User: A methionine on a loop of the target meets both helices of this minibinder. The target is a metal-binding protein from Alphaproteobacteria.

Target: MSARRFLFALTAALLPATAMAEAVHTAKSPTCGCCGAWVEHMAMAGHDVSVEDMGDDALAELKVSLGIPDEMVSCHTAMVDGYVVEGHVPATDVERLLSERPDAIGLSVPGMVMGTPGMGPREDGEAFDVWLMKRDWTAEVFAAYPEG

Starting binder: QREEIRYTPEEQREHFLRQAALLRAIFERRLEEARGSGGGVRAAILERQLAILDRSIERFRRALRNQ

Here is the predicted structure of the unmutated complex.
Amino acid sequence: MSARRFLFALTAALLPATAMAEAVHTAKSPTCGCCGAWVEHMAMAGHDVSVEDMGDDALAELKVSLGIPDEMVSCHTAMVDGYVVEGHVPATDVERLLSERPDAIGLSVPGMVMGTPGMGPREDGEAFDVWLMKRDWTAEVFAAYPEG
Amino acid sequence: QREEIRYTPEEQREHFLRQAALLRAIFERRLEEARGSGGGVRAAILERQLAILDRSIERFRRALRNQ
């Protein structure tokens, strides 16, 4: 007769749904300093970032192929786990996108907005919106930032 | 030792102004189309985007004058 002692120690390790450090693939012009600063912002937030330099025409063709509306374009284009991240999107919003996983193309901060990540300090920065680009060619505000 | 292309401050300034002009032209064209089609919400968004972009250009040019 074998006596078996089973100690059921359920250690519920509350590991967050961890490793949200998804690969961030960024396409940019080689001369874009603010694009490079955004790459550093994402890396400092813990994301694994790769960069592919492209000429302006190749980058524009990429944006069209990804379905980015012309009114949503910025200097650089990133891909994160099947989502488009266009422009100087704060890392916290990328992380929220990856947590919520809406049925969408991705996020955009269109244009060139002073005080967004990689475009100078937040202090005295512009108020701006982060847009969710929908698959039906509409967009809605995902996050809104007041003036810095 | 690896040869890397280094971009001067002048090349980066020219890049900023070229990109701003390209984006501005895109947004202006879309604004004209939105106004012509009665897209008032889209037009308002594009008007805001152009205003922000123009302020970014002016802030950049002002920083250059103060150097």
């Amino acid at each position: 007769m074998s006596a078996r002692r089973f100690l059921f120690a359920l250690t519920a390790a509350l590991l967050p749904a961890t490793a949200m450090a998804e690969a961030v693939h960024t396409a940019k012009s080689p001369t874009c300093g603010c694009c490079g600063a955004w790459v550093e912002h994402m890396a400092m937030a813990g994301h694994d970032v790769s960069v592919e330099d492209m000429g302006d025409d190749a980058l524009a063709e990429l944006k069209v192929s990804l379905g980015i509306p012309d009114e949503m374009v910025s200097c650089h284009t990133a891909m994160v786990d099947g989502y488009v991240v266009e422009g100087h999107v704060p890392a916290t919003d990328v992380e929220r996108l990856l947590s919520e996983r809406p049925d969408a193309i991705g996020l955009s901060v269109p244009g060139m907005v002073m005080g967004t990540p990689g475009m100078g300090p937040r202090e005295d920065g512009e108020a701006f919106d982060v847009w969710l680009m929908k698959r039906d060619w509409t967009a809605e505000v995902f996050a809104a930032y007041p003036e810095g | 030792q690896r040869e890397e292309i280094r971009y001067t401050p002048e090349e980066q300034r020219e890049h900023f102004l070229r990109q701003a002009a390209l984006l501005r032209a895109i947004f202006e064209r879309r604004l004209e189309e939105a106004r012509g089609s009665g897209g008032g919400v889209r037009a308002a968004i594009l008007e805001r985007q152009l205003a922000i972009l123009d302020r970014s250009i002016e802030r950049f040019r002002r920083a250059l004058r103060n150097q």

What surrounds that methionine?

Expert: Target M112 lies in a largely nonpolar stretch, P110 to M114, with acidic residues such as E71 and E126 elsewhere in the site. The structures are computed, so every effect on binding is a prediction, not a measurement. Each trial mutates the parent, the best binder so far.

User: The first trial makes R to K at position 55 and S to I at position 56, in helix 2. R55 forms a salt bridge with target E126, while S56 hydrogen-bonds to the M112 backbone and touches M114. Does this loosen the binder's hold?

Expert: Yes, the predicted hold is greatly reduced. No reliable bound arrangement emerges. Isoleucine cannot make serine's side-chain hydrogen bond, but either mutation could be responsible.

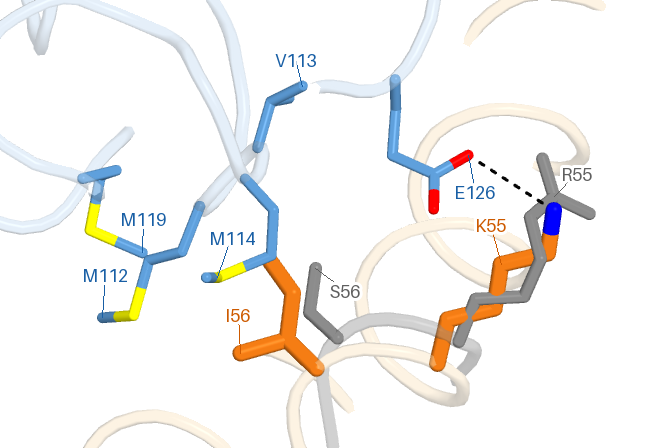
R to K at position 55 and S to I at position 56 near target M112, M114 and E126, with old side chains gray, new ones orange and target residues blue. These views use one predicted model apiece and draw its polar contacts as dashes; some don't hold up in repeat predictions, and the text doesn't count them.

User: Binder L23, in helix 1, nestles against target V73, S74, G111 and M112. Is binding enhanced by L to T at position 23?

Expert: No, predicted binding is diminished. Threonine only grazes G111 and M112, probably being too short to fill the space.

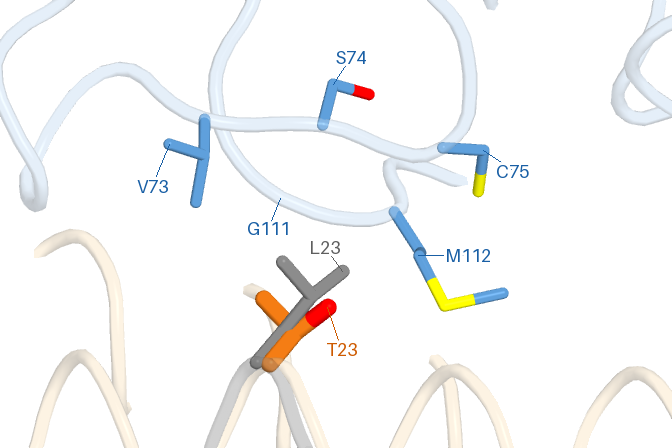
L to T at position 23, near target V73, G111 and M112.

User: State whether L to K at position 23, replacing that same leucine, is favourable or unfavourable.

Expert: Strongly unfavourable in the prediction, with no dependable placement of the binder. A charge is probably costly to bury here.

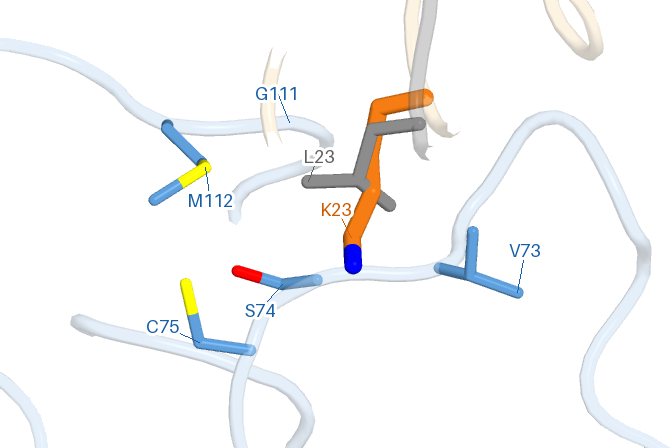
L to K at position 23, near target V73, S74 and M112.

User: Binder F27, a helical turn along, rests on target E71, P110 and G111. Which way does affinity move with F to K at position 27?

Expert: Sharply downward, as modelled. Lysine hydrogen-bonds to the E71 backbone but loses the ring's packing, and binder I45 and I52 lose contact with target W131 and E126 respectively. The ring may help seat both helices.

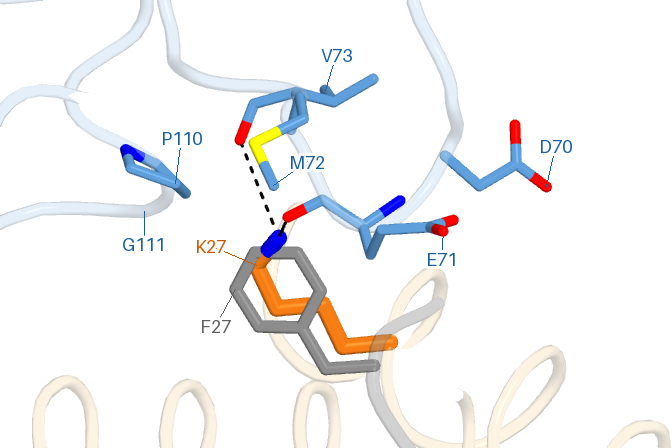
F to K at position 27, near target E71, P110 and G111.

User: Binder Q12, in helix 1, brushes target T31 and G33, while loop residue G39 has no lasting contact. Do Q to A at position 12 and G to D at position 39 together reduce the hold?

Expert: No, the predicted hold becomes firmer, and both mutations enter the parent. A12 skims T31, D39 finds no steady partner, and binder R30 stops packing against target D70. These contacts don't explain the gain, and neither mutation can be credited alone.

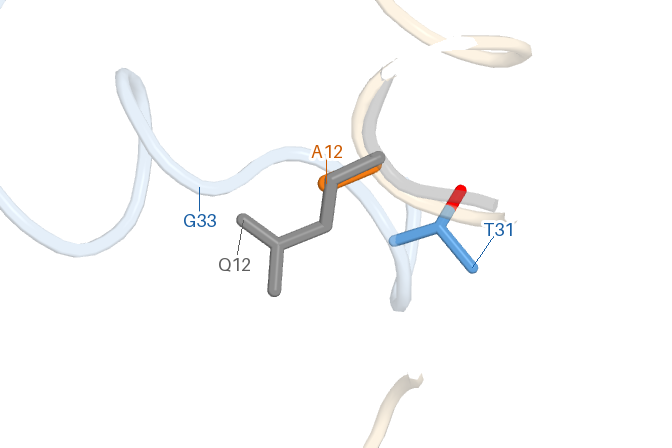
Q to A at position 12, near target T31 and G33.

User: In this parent, H15 of helix 1 hydrogen-bonds to target S29 and T31 and lies against T31 and C32. Does H to M at position 15 enhance binding?

Expert: No, computed binding is greatly diminished. Methionine keeps only the T31 packing, while binder Y7 loses target T31 and binder F16 loses target M114. The S29 loop seems to want a polar partner.

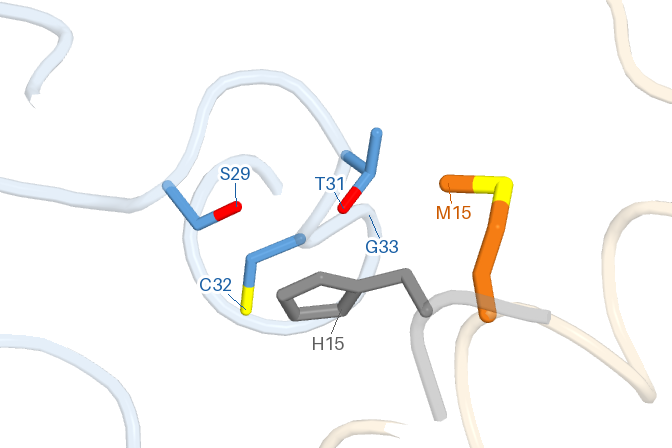
H to M at position 15, near target S29, T31 and C32.

User: Binder F27 sits on target E71, P110 and G111, and binder S56 bonds to the M112 backbone. Is F to M at position 27 with S to G at position 56 favourable or unfavourable?

Expert: Predicted to be very unfavourable. The model finds no convincing complex. Losing the ring, losing the hydrogen bond or loosening the helix with glycine could each contribute.

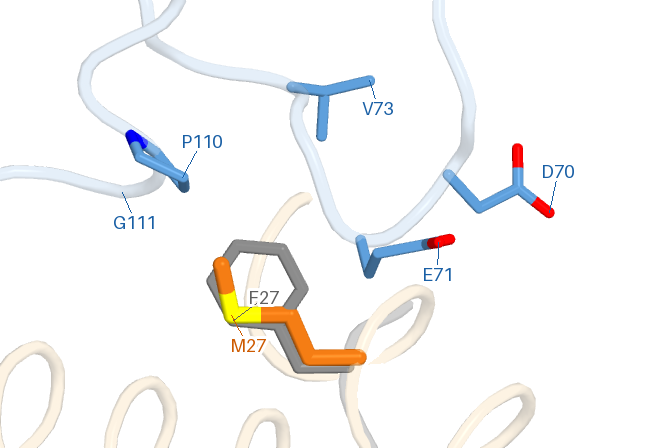
F to M at position 27, near target E71, V73 and P110.

User: Binder R29, in helix 1, forms a salt bridge with target D70. Where does affinity go with R to K at position 29?

Expert: Predicted affinity stays about level, so the parent stands. Lysine makes no persistent contact, but binder R30 settles against D70 again, perhaps compensating.

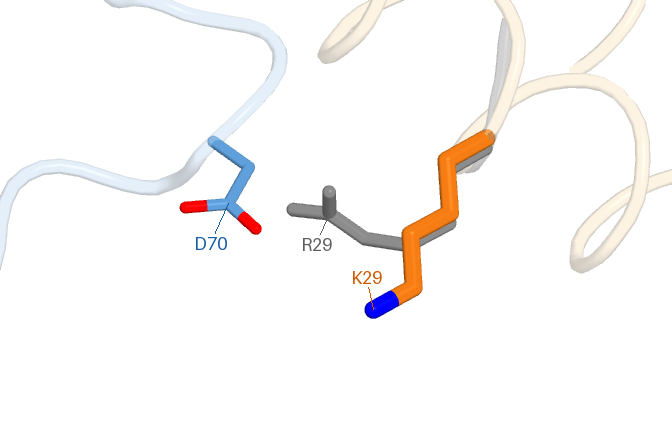
R to K at position 29, near target D70.

User: Binder F16, in helix 1, leans on target M112 and M114. Does F to Q at position 16 weaken the hold?

Expert: No, the modelled hold is essentially unaffected, and the parent keeps F16. Glutamine still touches M112. Binder S56 loses its M114 packing, but binder F60 reaches M112, which may offset the missing ring.

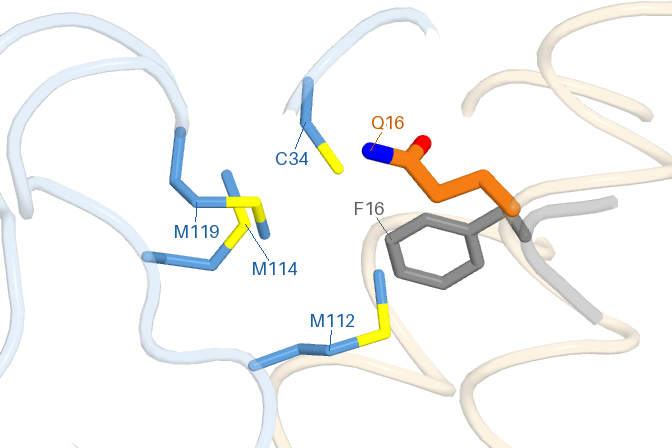
F to Q at position 16, near target M112 and M114.

User: Binder Q49, in helix 2, hydrogen-bonds to the target's E71 backbone and touches P110. Is binding enhanced by Q to Y at position 49?

Expert: No, it is predicted to diminish. Tyrosine contacts target P110, V113 and W131 and hydrogen-bonds to W131 and the D129 backbone, yet gives up the E71 bond. That bond may matter more than the added contacts.

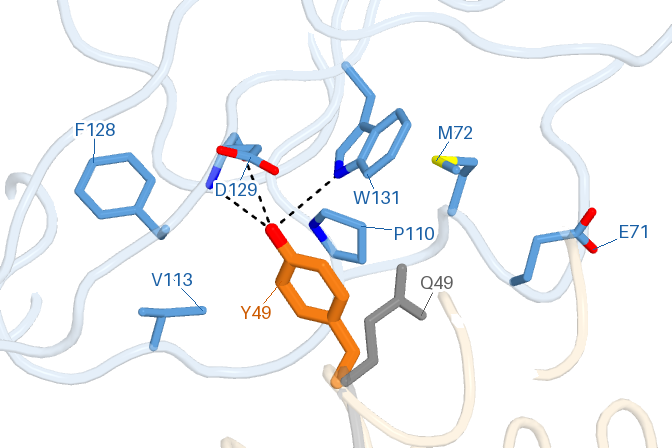
Q to Y at position 49, near target P110, D129 and W131.

User: State whether Q to N at position 49, shortening that same glutamine, is favourable or unfavourable.

Expert: Favourable, as computed, and N49 joins the parent. It keeps the E71 backbone bond and P110 contact, while binder F27, R30 and R42 gain packing against target V73, D70 and E71 respectively. The shorter amide may draw the helices closer to the target.

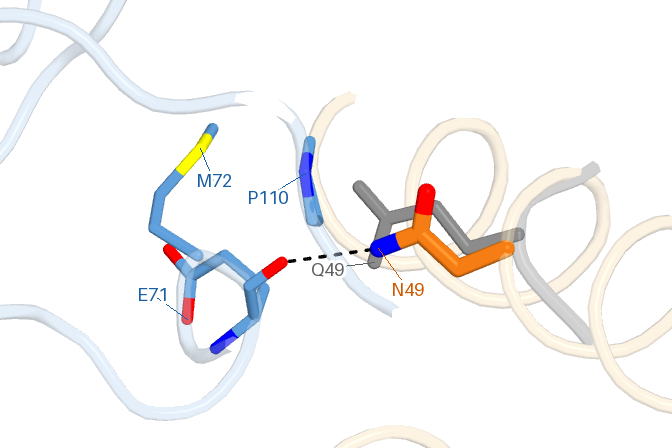
Q to N at position 49, near target E71, M72 and P110.

User: Binder H15 still engages target S29, T31 and C32. Which direction does affinity take with H to E at position 15?

Expert: Upward in the prediction, so E15 is carried forward. Glutamate keeps the S29 hydrogen bond and lies against T31 and C32, and binder Q19 now reaches C32. Unlike methionine, it can accept a strong hydrogen bond, though its advantage over histidine is less clear.

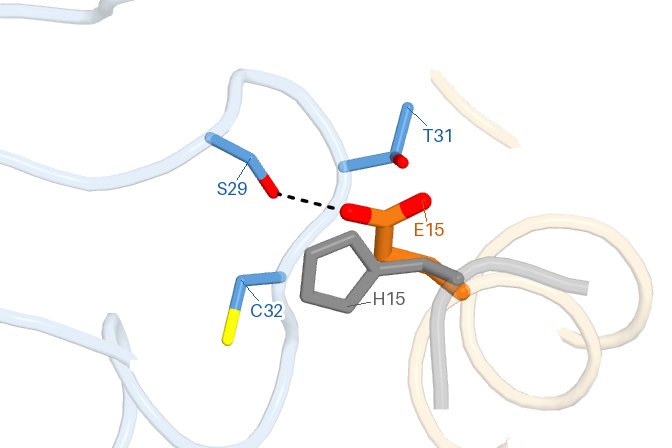
H to E at position 15, near target S29, T31 and C32.

User: In helix 1, R18 pairs with target D56, and F27 covers target E71, V73, P110 and G111. Do R to H at position 18 and F to Y at position 27 reduce the hold?

Expert: No, the expected hold is about the same, and neither is kept. Histidine hydrogen-bonds to D56. Tyrosine loses P110 but retains the other packing and bonds to the V73 and G111 backbones. Binder E15 now lies near target D56, so repulsion might cancel a gain.

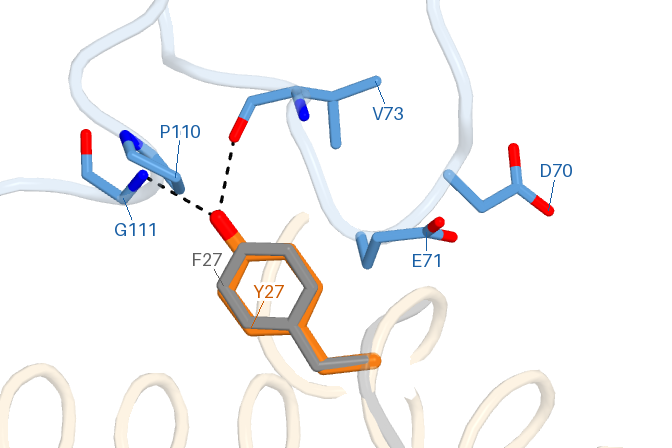
F to Y at position 27, near target E71, V73 and G111.

User: Binder R2, in the opening loop, makes a salt bridge with target E40. Does R to H at position 2 enhance binding?

Expert: No, predicted binding is essentially unaltered, and R2 stays. Histidine rests on target A43 and V49 instead, apparently an even trade.

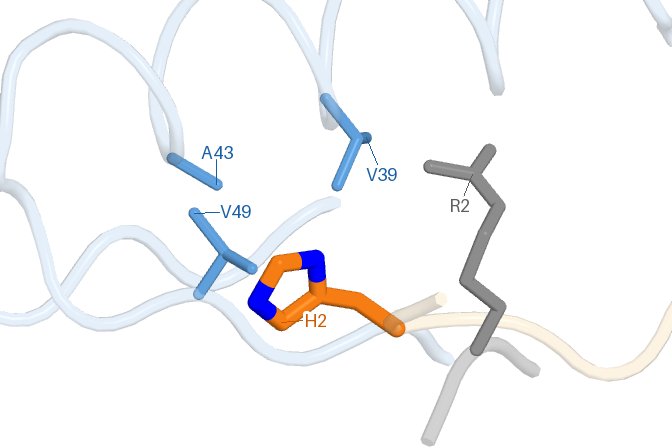
R to H at position 2, near target A43 and V49, with the old binder overlaid on the new pose.

User: Binder R59, in helix 2, touches target M114 and bonds to the D124 backbone. Is R to N at position 59 favourable or unfavourable?

Expert: Neither; it looks neutral in the model, so the parent is unchanged. Asparagine only brushes target M114 and E126, and binder F60 loses M114, suggesting these contacts are dispensable.

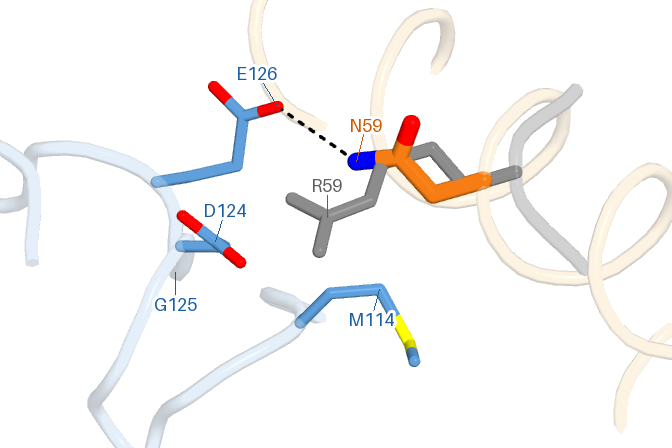
R to N at position 59, near target M114, D124 and E126.

User: Binder R48, in helix 2, forms a salt bridge with target D129. Which way does affinity move with R to A at position 48?

Expert: Hardly anywhere, by the prediction, and R48 remains. Alanine has no stable target contact, so the bridge probably adds little, perhaps because water competes for both charges.

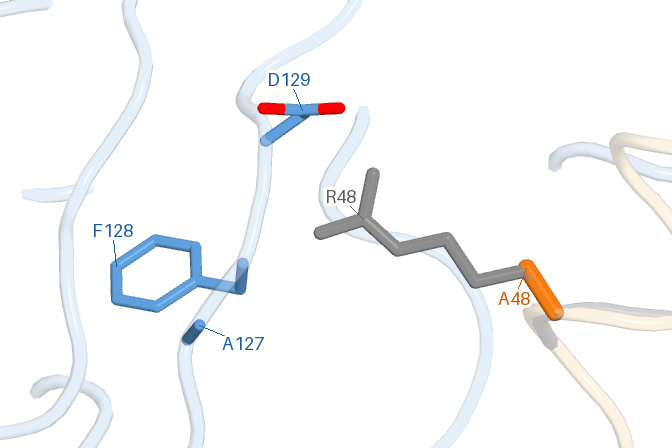
R to A at position 48, near target F128 and D129.

User: Which design comes out best?

Expert: The one combining Q to A at position 12, H to E at position 15, G to D at position 39 and Q to N at position 49. It is predicted to bind far better than the start, with a confidently modelled interface.

Its sequence: QREEIRYTPEEAREEFLRQAALLRAIFERRLEEARGSGDGVRAAILERNLAILDRSIERFRRALRNQ

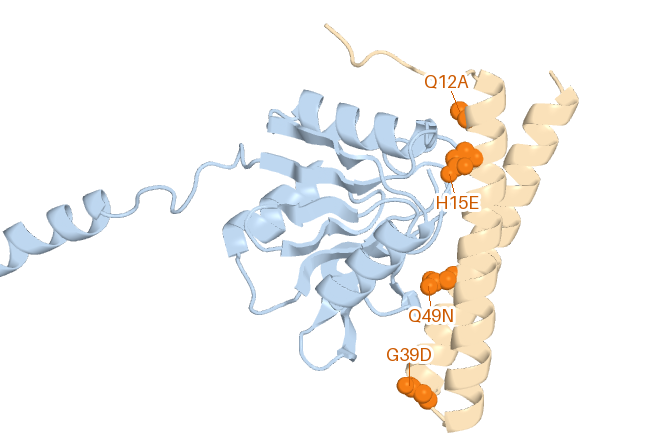
The final complex, with the target pale blue, the binder pale orange and side chains that differ from the start as orange spheres.

User: What does this target want from a binder?

Expert: The predictions favour leucine at binder position 23 and an aromatic ring at 27, against target V73 and the P110 to M112 stretch. They favour a short amide at 49 for the target's E71 backbone, and a hydrogen-bonding side chain at 15, best glutamate, for target S29. Serine at 56 seems worth keeping, although it changes only alongside other mutations. Binder positions 2, 16, 29, 48 and 59 tolerate the substitutions tried, even when a salt bridge disappears.

They disfavour lysine at 23 or 27, a small polar residue at 23, a nonpolar one at 15, and a bulky ring at 49 that gains contacts at the expense of the E71 backbone bond.